# Redesigning a minibinder, side chain by side chain

The target is the bifunctional adenosylcobinamide kinase/adenosylcobinamide-phosphate guanylyltransferase from Bacillaceae.

Target sequence: MHVVTGGAYNGKKVWVKETYSSQLTDKSLWFNCYEETCPIHFSFDRSHFMIVIEGIEEALRHFLKREETGSAKEFFHLYVEPLLAWEKADDKRQCVLIGTDITKGLVPMDKEERKWRDETGRLLQLCVSEATDVTIVWFGLAQTIKGGKS

Starting minibinder: SELKREARQALENFLAAYGFSEEDERRALEIMRELLSREPSGVDVESISREELVERVADYFRRRGLSEDFLAKFRRHLHYAGRLAKLLYRLSQ

Structure prediction before any mutation:
Amino acid sequence: MHVVTGGAYNGKKVWVKETYSSQLTDKSLWFNCYEETCPIHFSFDRSHFMIVIEGIEEALRHFLKREETGSAKEFFHLYVEPLLAWEKADDKRQCVLIGTDITKGLVPMDKEERKWRDETGRLLQLCVSEATDVTIVWFGLAQTIKGGKS
Amino acid sequence: SELKREARQALENFLAAYGFSEEDERRALEIMRELLSREPSGVDVESISREELVERVADYFRRRGLSEDFLAKFRRHLHYAGRLAKLLYRLSQ
Repeated sequence: MHVVTGGAYNGKKVWVKETYSSQLTDKSLWFNCYEETCPIHFSFDRSHFMIVIEGIEEALRHFLKREETGSAKEFFHLYVEPLLAWEKADDKRQCVLIGTDITKGLVPMDKEERKWRDETGRLLQLCVSEATDVTIVWFGLAQTIKGGKS
Repeated sequence: SELKREARQALENFLAAYGFSEEDERRALEIMRELLSREPSGVDVESISREELVERVADYFRRRGLSEDFLAKFRRHLHYAGRLAKLLYRLSQ
């Protein structure tokens, strides 16, 4: 699993599209969670070889609003872990998670926004711990901090 | 309902992720389709522990012939999917 993170508008999407251009085919799936509001609609099967989740923090936001006691741990085990299992079952498969690091900047005034910020941090830690590759994108510059993809 | 669609999609993703036998996959989808055609009972699920709820739902699938390999992974998923486990239990009653 390749985790691609950084601040908002830092070129994460463009970097992933360029890096994986040869693997982004009609057998790839790209979930844009800024347009797709429910993480439970991540539909995939064995016919796909590439899955990209753009905006994993937004999918988490939707999950937390729907779950009375929802957490990043529950989201991870319910939606991320199946992607890991799918990827591990075939060497041709690749999963890419694009997530905005929202733990930087001003402290949110709203309780729900603070919960979302904290849980996004926890989710990214869980994803990074399972990832083979981690890349930070800053203003169009990418640094791989785990693994060897360059 | 939206929760029923969520349950179906979660099962389909679960089956795609782990690659069970054709028999387990066919049987699991058949059971899910059957359960989702029903109305949920009024049974009180809030008094049932997560662990017991998971075992009751897993036992329903076990009695319908799912393998122990399927059930072991299914229990783990149901443990983190409390709303879906509650729905499946109410549909099975």

Every structure and binding outcome here comes from prediction rather than measurement.

## Design 1

Q: The binder's glutamate 6 goes to tyrosine, glutamine 9 to leucine and tyrosine 80 to methionine. On the target, Glu6 touches Ile40 and pairs with Arg66, Gln9 hydrogen-bonds to Ser43, and Tyr80 rests against Lys73 and His77. Is binding poorer than at the start, as a colleague thinks, or not?

A: It is predicted to be far poorer, with no reliable bound arrangement. Losing a salt bridge and a hydrogen bond together may be responsible. The starting design remains the incumbent, the best so far.

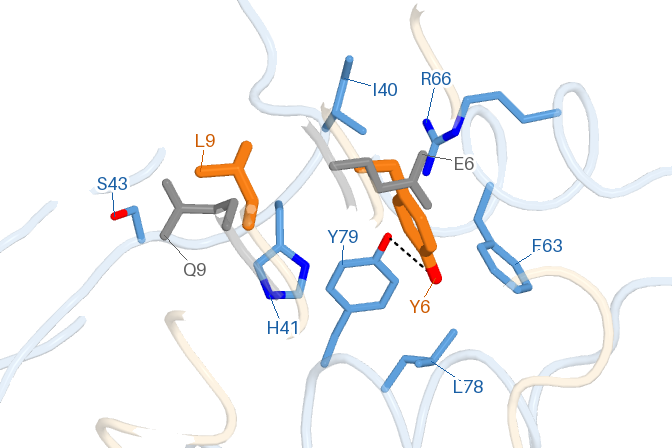
Glutamate 6 to tyrosine and glutamine 9 to leucine, with old side chains gray, new ones orange, and target residues including Ile40, Ser43 and Arg66 blue. Throughout, dashed lines are the polar contacts of just the one model drawn; the text follows the consensus of the predictions, so the two can differ.

## Design 2

Q: Suppose we mutate the binder's asparagine 13 to glutamine and glutamate 25 to asparagine. Asn13 hydrogen-bonds to the target backbone at Phe42 and Phe44, while Glu25 forms a salt bridge with target Arg46. What happens?

A: Predicted binding weakens drastically, and no convincing complex forms. Glutamine may overshoot the backbone groups, and neutral asparagine cannot replace a salt bridge, but the two effects cannot be separated.

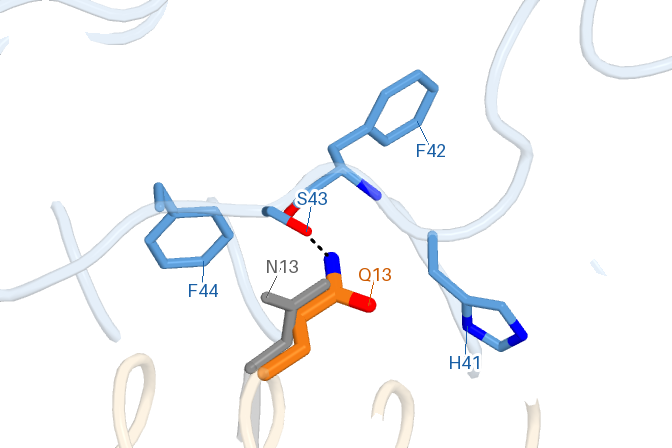
Asparagine 13 to glutamine, beside target Phe42 and Phe44.

## Design 3

Q: Here the binder's alanine 10 goes to histidine, serine 21 to aspartate and histidine 77 to glutamine. Of the old residues, only His77 has a steady contact, with target Leu78. Does the variant keep, gain or lose binding?

A: It is expected to gain binding and becomes the incumbent. His10 hydrogen-bonds to target His41 and nestles against Leu78 and Tyr79. Gln77 bonds to the backbone of the target's His77, while Asp21 finds no lasting partner. Filling unused space at position 10 plausibly helps, though this design alone cannot assign credit.

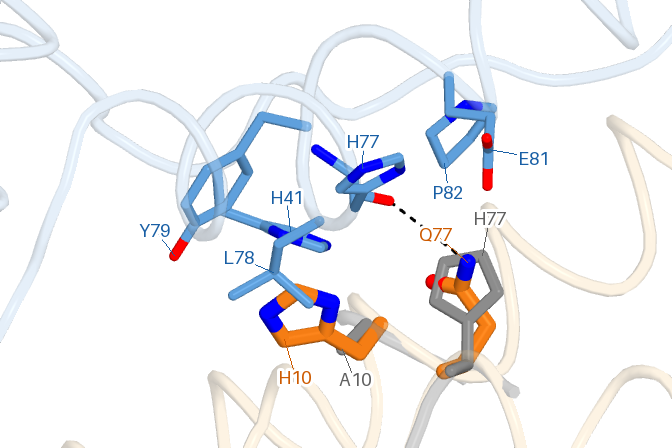
Histidine 77 to glutamine and alanine 10 to histidine, with target His41, His77, Leu78 and Tyr79.

## Design 4

Q: Binder Ala16 lies against target Phe44 and Asp45. Should I expect alanine 16 to leucine to leave binding intact, or change it?

A: The prediction changes for the worse, so alanine stays. Leu16 additionally reaches target Arg46 and Trp86, but its neighbors pay: Asn13 loses its hydrogen bond to target Phe44, Leu15 its backbone bond to target Arg46, and Ala17 its contact with Phe44. The larger side chain probably props the helix away.

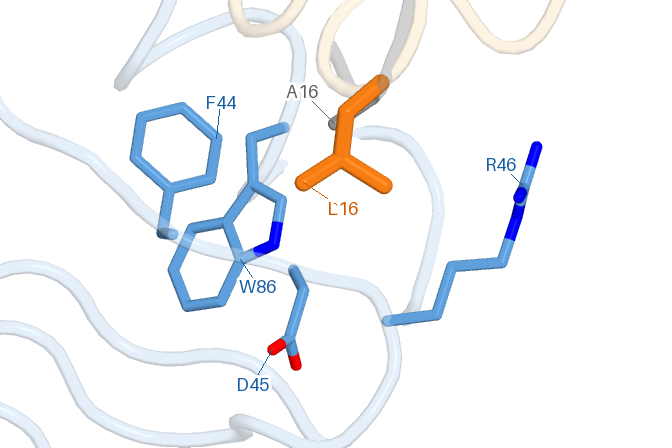
Alanine 16 to leucine, among target Phe44, Asp45, Arg46 and Trp86.

## Design 5

Q: I need a binder at least as good as the incumbent, whose His10 touches target His41, Leu78 and Tyr79. Does histidine 10 to glycine clear that bar?

A: No, it is predicted to fall far short, without a dependable placement on the target. Glycine removes the ring and likely destabilizes the first helix too. His10 stays.

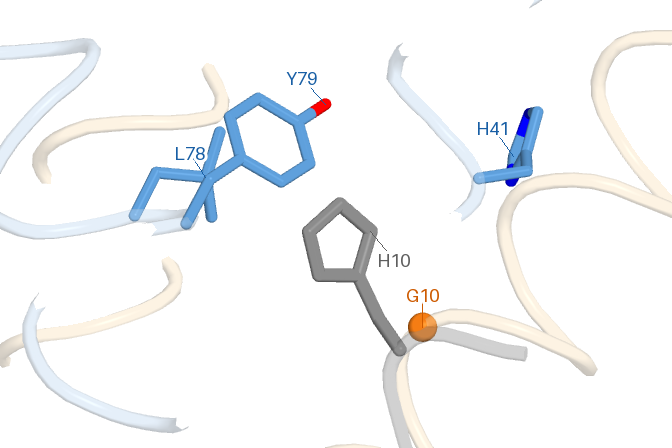
Histidine 10 to glycine, near target His41, Leu78 and Tyr79.

## Design 6

Q: Gln77, in the binder's fourth helix, hydrogen-bonds to the backbone of target His77. Does glutamine 77 to leucine make a weaker or stronger partner?

A: Stronger, the prediction says, and Leu77 joins the incumbent. It gives up the hydrogen bond and merely grazes target Leu78, so the contacts do not explain the gain.

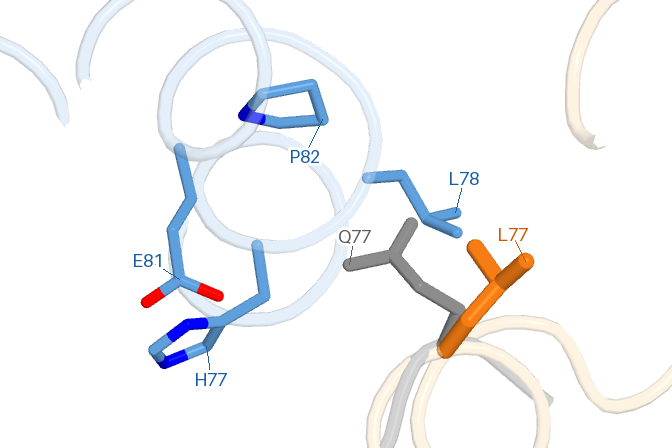
Glutamine 77 to leucine, with target His77 and Leu78.

## Design 7

Q: Binder Asn13 still bonds to the backbone of target Phe42 and Phe44. Does asparagine 13 to phenylalanine make binding poorer than the incumbent's, as a colleague thinks, or not?

A: It is predicted to bind more strongly, and the mutation is kept. Phe13 settles among target Phe42, Phe44, Tyr79, Pro82 and Leu83, and binder Tyr18 also reaches Pro82. Burying a ring in this hydrophobic pocket seems to outweigh losing asparagine's hydrogen bonds, Leu15's bond to target Arg46 and Ala16's contact with target Asp45.

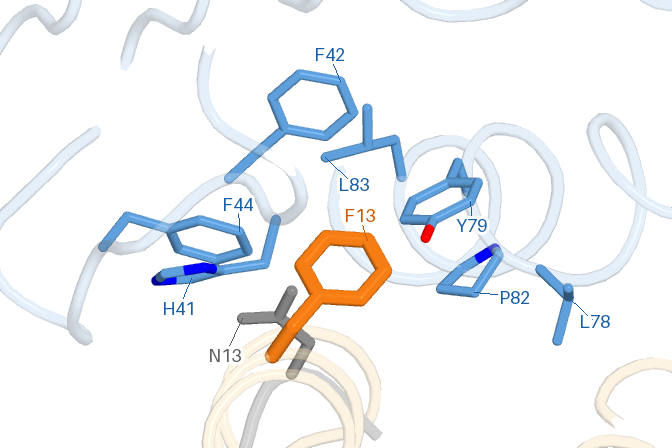
Asparagine 13 to phenylalanine, among target Phe42, Phe44, Tyr79, Pro82 and Leu83.

## Design 8

Q: Binder His10 now leans on target Tyr79 and hydrogen-bonds to it. Suppose we return histidine 10 to alanine. What happens to binding?

A: It is predicted to weaken greatly, so the incumbent holds. Ala10 touches only target His41. Because alanine suits helices well, this result suggests that the histidine side chain itself matters, beyond any flexibility glycine introduces.

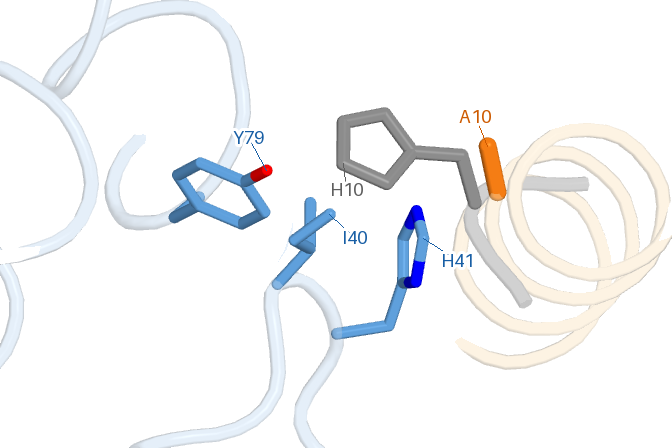
Histidine 10 to alanine, beside target Ile40, His41 and Tyr79.

## Design 9

Q: Gly82, in the binder's fifth helix, has no lasting target contact. Would glycine 82 to arginine keep, gain or lose binding?

A: It is expected to keep about the same binding, and the incumbent is unchanged. Arg82 forms a salt bridge with target Glu74, and binder Glu6 no longer sits close to the like-charged target Glu67. The cost of ordering and desolvating arginine may cancel these benefits.

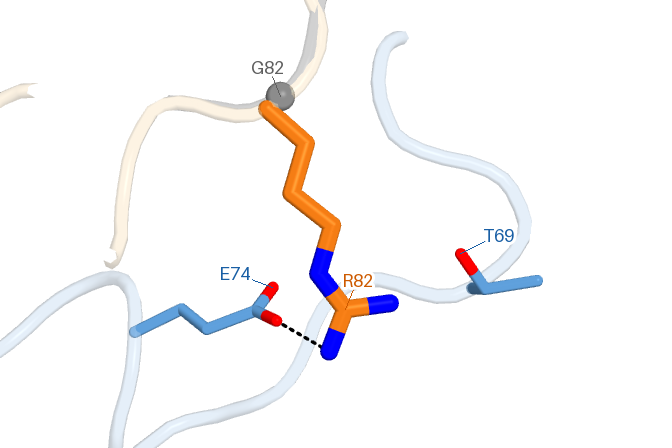
Glycine 82 to arginine, with target Thr69 and Glu74.

## Design 10

Q: Ala81, in a binder loop, touches target Leu78. Should alanine 81 to methionine change binding or leave it intact?

A: Predicted binding is left essentially intact, and alanine stays. Met81 meets the same Leu78 and nothing new, so the extra length apparently fits without adding much.

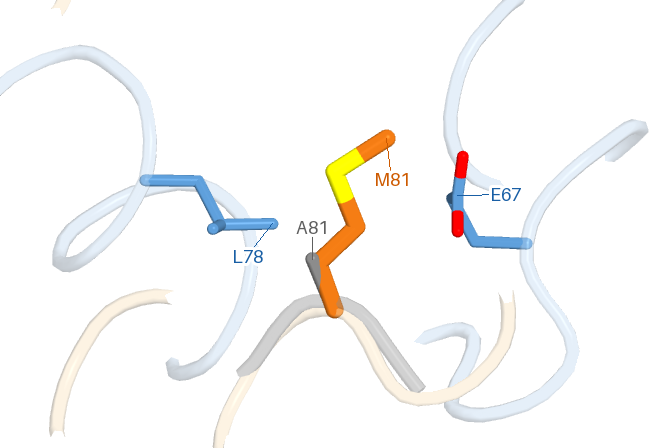
Alanine 81 to methionine, near target Glu67 and Leu78.

## Design 11

Q: The binder's glutamate 2 goes to tyrosine, alanine 17 to tyrosine and tyrosine 18 to leucine. Glu2 has no steady partner, Ala17 touches target Pro82, and Tyr18 covers Pro82 and Ala85. Does this at least match the incumbent?

A: No, modelled binding falls far short, with no trustworthy complex, and the mutations are dropped. Tyrosine may be too bulky at position 17, though the other changes could contribute.

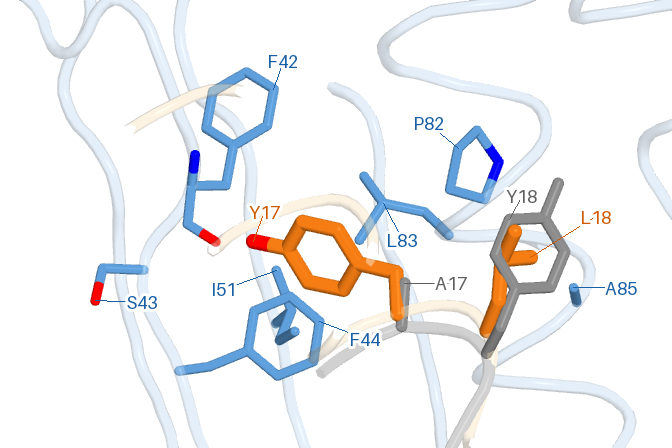
Alanine 17 to tyrosine and tyrosine 18 to leucine, overlaid on the earlier pose near target Phe44, Pro82 and Ala85.

## Design 12

Q: Binder Phe13 contacts target Phe42, Phe44, Tyr79, Pro82 and Leu83. Does phenylalanine 13 to histidine give a weaker or stronger partner?

A: Much weaker, by prediction, with no well-defined binding mode. Histidine is aromatic but smaller and more polar, which suggests this pocket rewards a hydrophobic surface more than a ring as such. Phe13 stays.

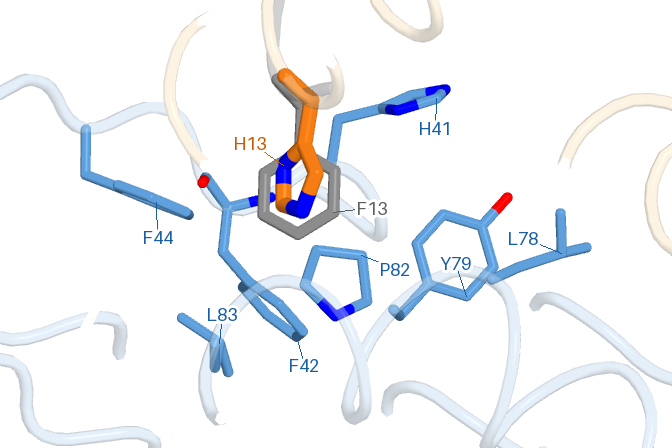
Phenylalanine 13 to histidine, among target Phe42, Phe44, Tyr79 and Leu83.

## Design 13

Q: The binder's arginine 76 goes to leucine and tyrosine 80 to glutamate. Arg76 hydrogen-bonds to target His77 and pairs with Glu81, while Tyr80 lies across target Glu74, His77 and Leu78. Is binding poorer, as a colleague thinks, or not?

A: Computed binding is far poorer, no reliable complex emerges, and the incumbent stands. Together the mutations remove a positive charge and add a negative one near two target glutamates, a likely electrostatic mismatch. Losing the ring may hurt as well.

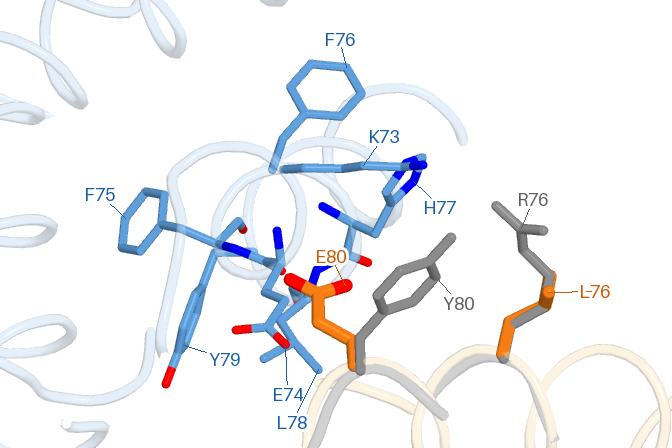
Tyrosine 80 to glutamate and arginine 76 to leucine, overlaid on the earlier pose by target Glu74, His77 and Leu78.

## Design 14

Q: Suppose we change the binder's glutamate 6 to phenylalanine, glutamine 9 to threonine and tyrosine 80 to glutamate. Glu6 contacts target Ile40 and Arg66, Gln9 now hydrogen-bonds to target His41, and Tyr80 covers target Glu74, His77 and Leu78. What happens?

A: Binding is predicted to weaken severely, leaving the binder's placement uncertain, so nothing carries forward. Each design that replaces Tyr80 fares badly, but always alongside other mutations, so its importance remains an inference.

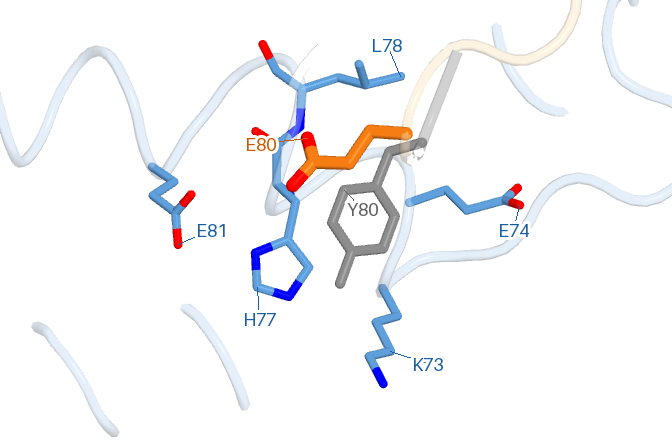
Tyrosine 80 to glutamate, overlaid on the earlier pose beside target Glu74, His77 and Leu78.

## Design 15

Q: Binder Tyr18 rests on target Pro82 and Ala85, and Leu77 brushes target Leu78. With tyrosine 18 to arginine and leucine 77 to phenylalanine, is binding kept, gained or lost?

A: A large loss is expected, with no credible docked structure, and the incumbent remains. Arginine may suit that nonpolar patch poorly, or phenylalanine may crowd the interface.

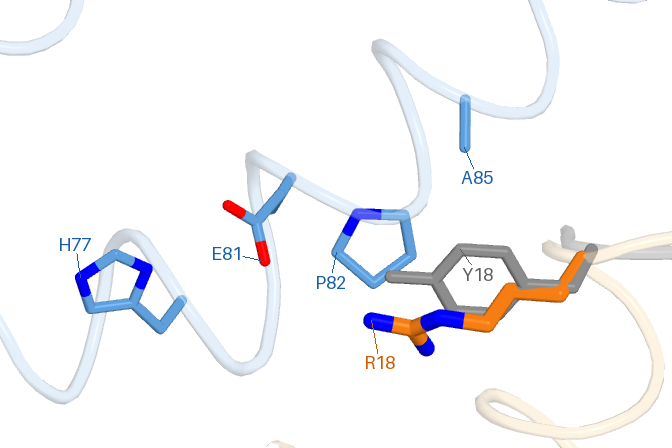
Tyrosine 18 to arginine, near target Glu81, Pro82 and Ala85.

## Design 16

Q: Binder Arg76 engages target His77 and Glu81, while Leu77 skims target Leu78. Should arginine 76 to lysine with leucine 77 to valine leave binding intact, or change it?

A: Predicted binding changes for the better, and both mutations enter the incumbent. Lys76 keeps the Glu81 salt bridge without the His77 hydrogen bond, Val77 still only skims Leu78, and binder Arg83 gains packing against target Arg66. Smaller side chains may let the binder settle more comfortably, but neither mutation can claim the credit alone.

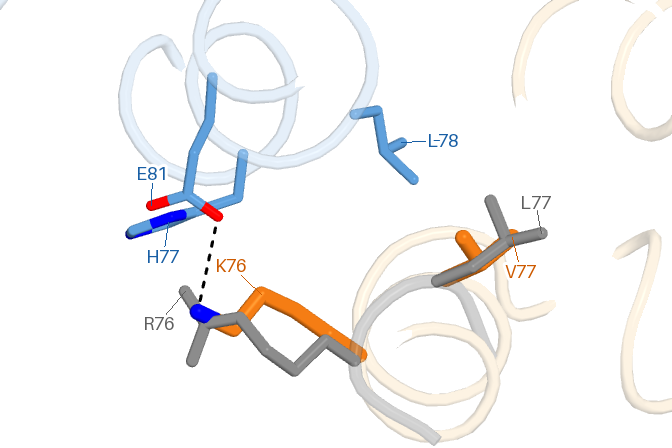
Arginine 76 to lysine and leucine 77 to valine, with target His77, Leu78 and Glu81.

## Design 17

Q: The binder's glutamate 6 goes to aspartate, phenylalanine 13 to leucine and alanine 16 to tyrosine. Glu6 pairs with target Arg66, Phe13 fills the hydrophobic pocket, and Ala16 touches target Phe44. Is this at least as good as the incumbent?

A: No, it is predicted to be far worse, finds no convincing pose and is set aside. Crowding at position 16 would fit the earlier leucine result there, although shortening the other two side chains could also matter.

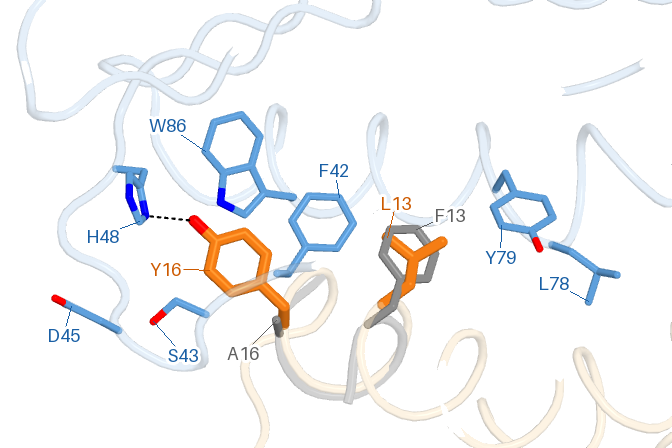
Phenylalanine 13 to leucine and alanine 16 to tyrosine, near target Phe42, Asp45, Tyr79 and Trp86.

## Design 18

Q: Binder Tyr18 sits against target Pro82 and Ala85. Does tyrosine 18 to tryptophan make a weaker or stronger partner?

A: Weaker, according to the prediction, so tyrosine stays. Trp18 keeps both contacts and adds target Glu81, so the contacts alone do not account for the decline.

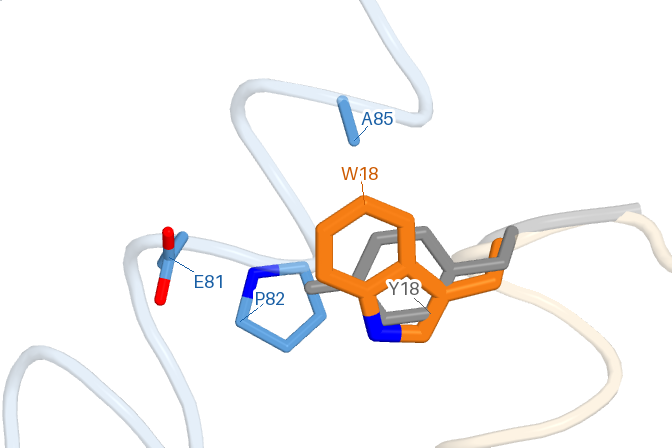
Tyrosine 18 to tryptophan, beside target Glu81, Pro82 and Ala85.

## What this target wants

The overall best is design 16, predicted to bind far better than the start, in a confidently modelled complex. Its changed residues are His10, Phe13, Asp21, Lys76 and Val77.

Final sequence: SELKREARQHLEFFLAAYGFDEEDERRALEIMRELLSREPSGVDVESISREELVERVADYFRRRGLSEDFLAKFRKVLHYAGRLAKLLYRLSQ

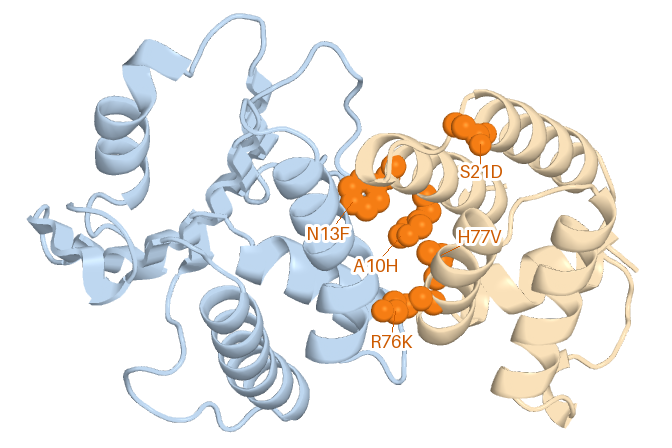
The whole final complex, with the target pale blue, the binder pale orange and side chains that differ from the start as orange spheres.

The predictions most clearly favor two residues on the binder's first helix: hydrophobic Phe13 in the pocket around target Phe42, Phe44 and Tyr79, and His10 against target Leu78 and Tyr79. Nearby, they prefer small alanine to leucine at position 16, and tyrosine to tryptophan at 18. On the fourth helix they favor an aliphatic residue at 77 and, less certainly, a positive charge at 76 facing target Glu81 and a ring at 80.

Binder Glu6, Glu25 and Arg83 form salt bridges with target Arg66, Arg46 and Glu67 respectively, though none is tested alone. The predictions argue against shrinking position 10, making 13 polar or enlarging 16, and they offer no clear reward for methionine at 81 or an extra salt bridge from 82.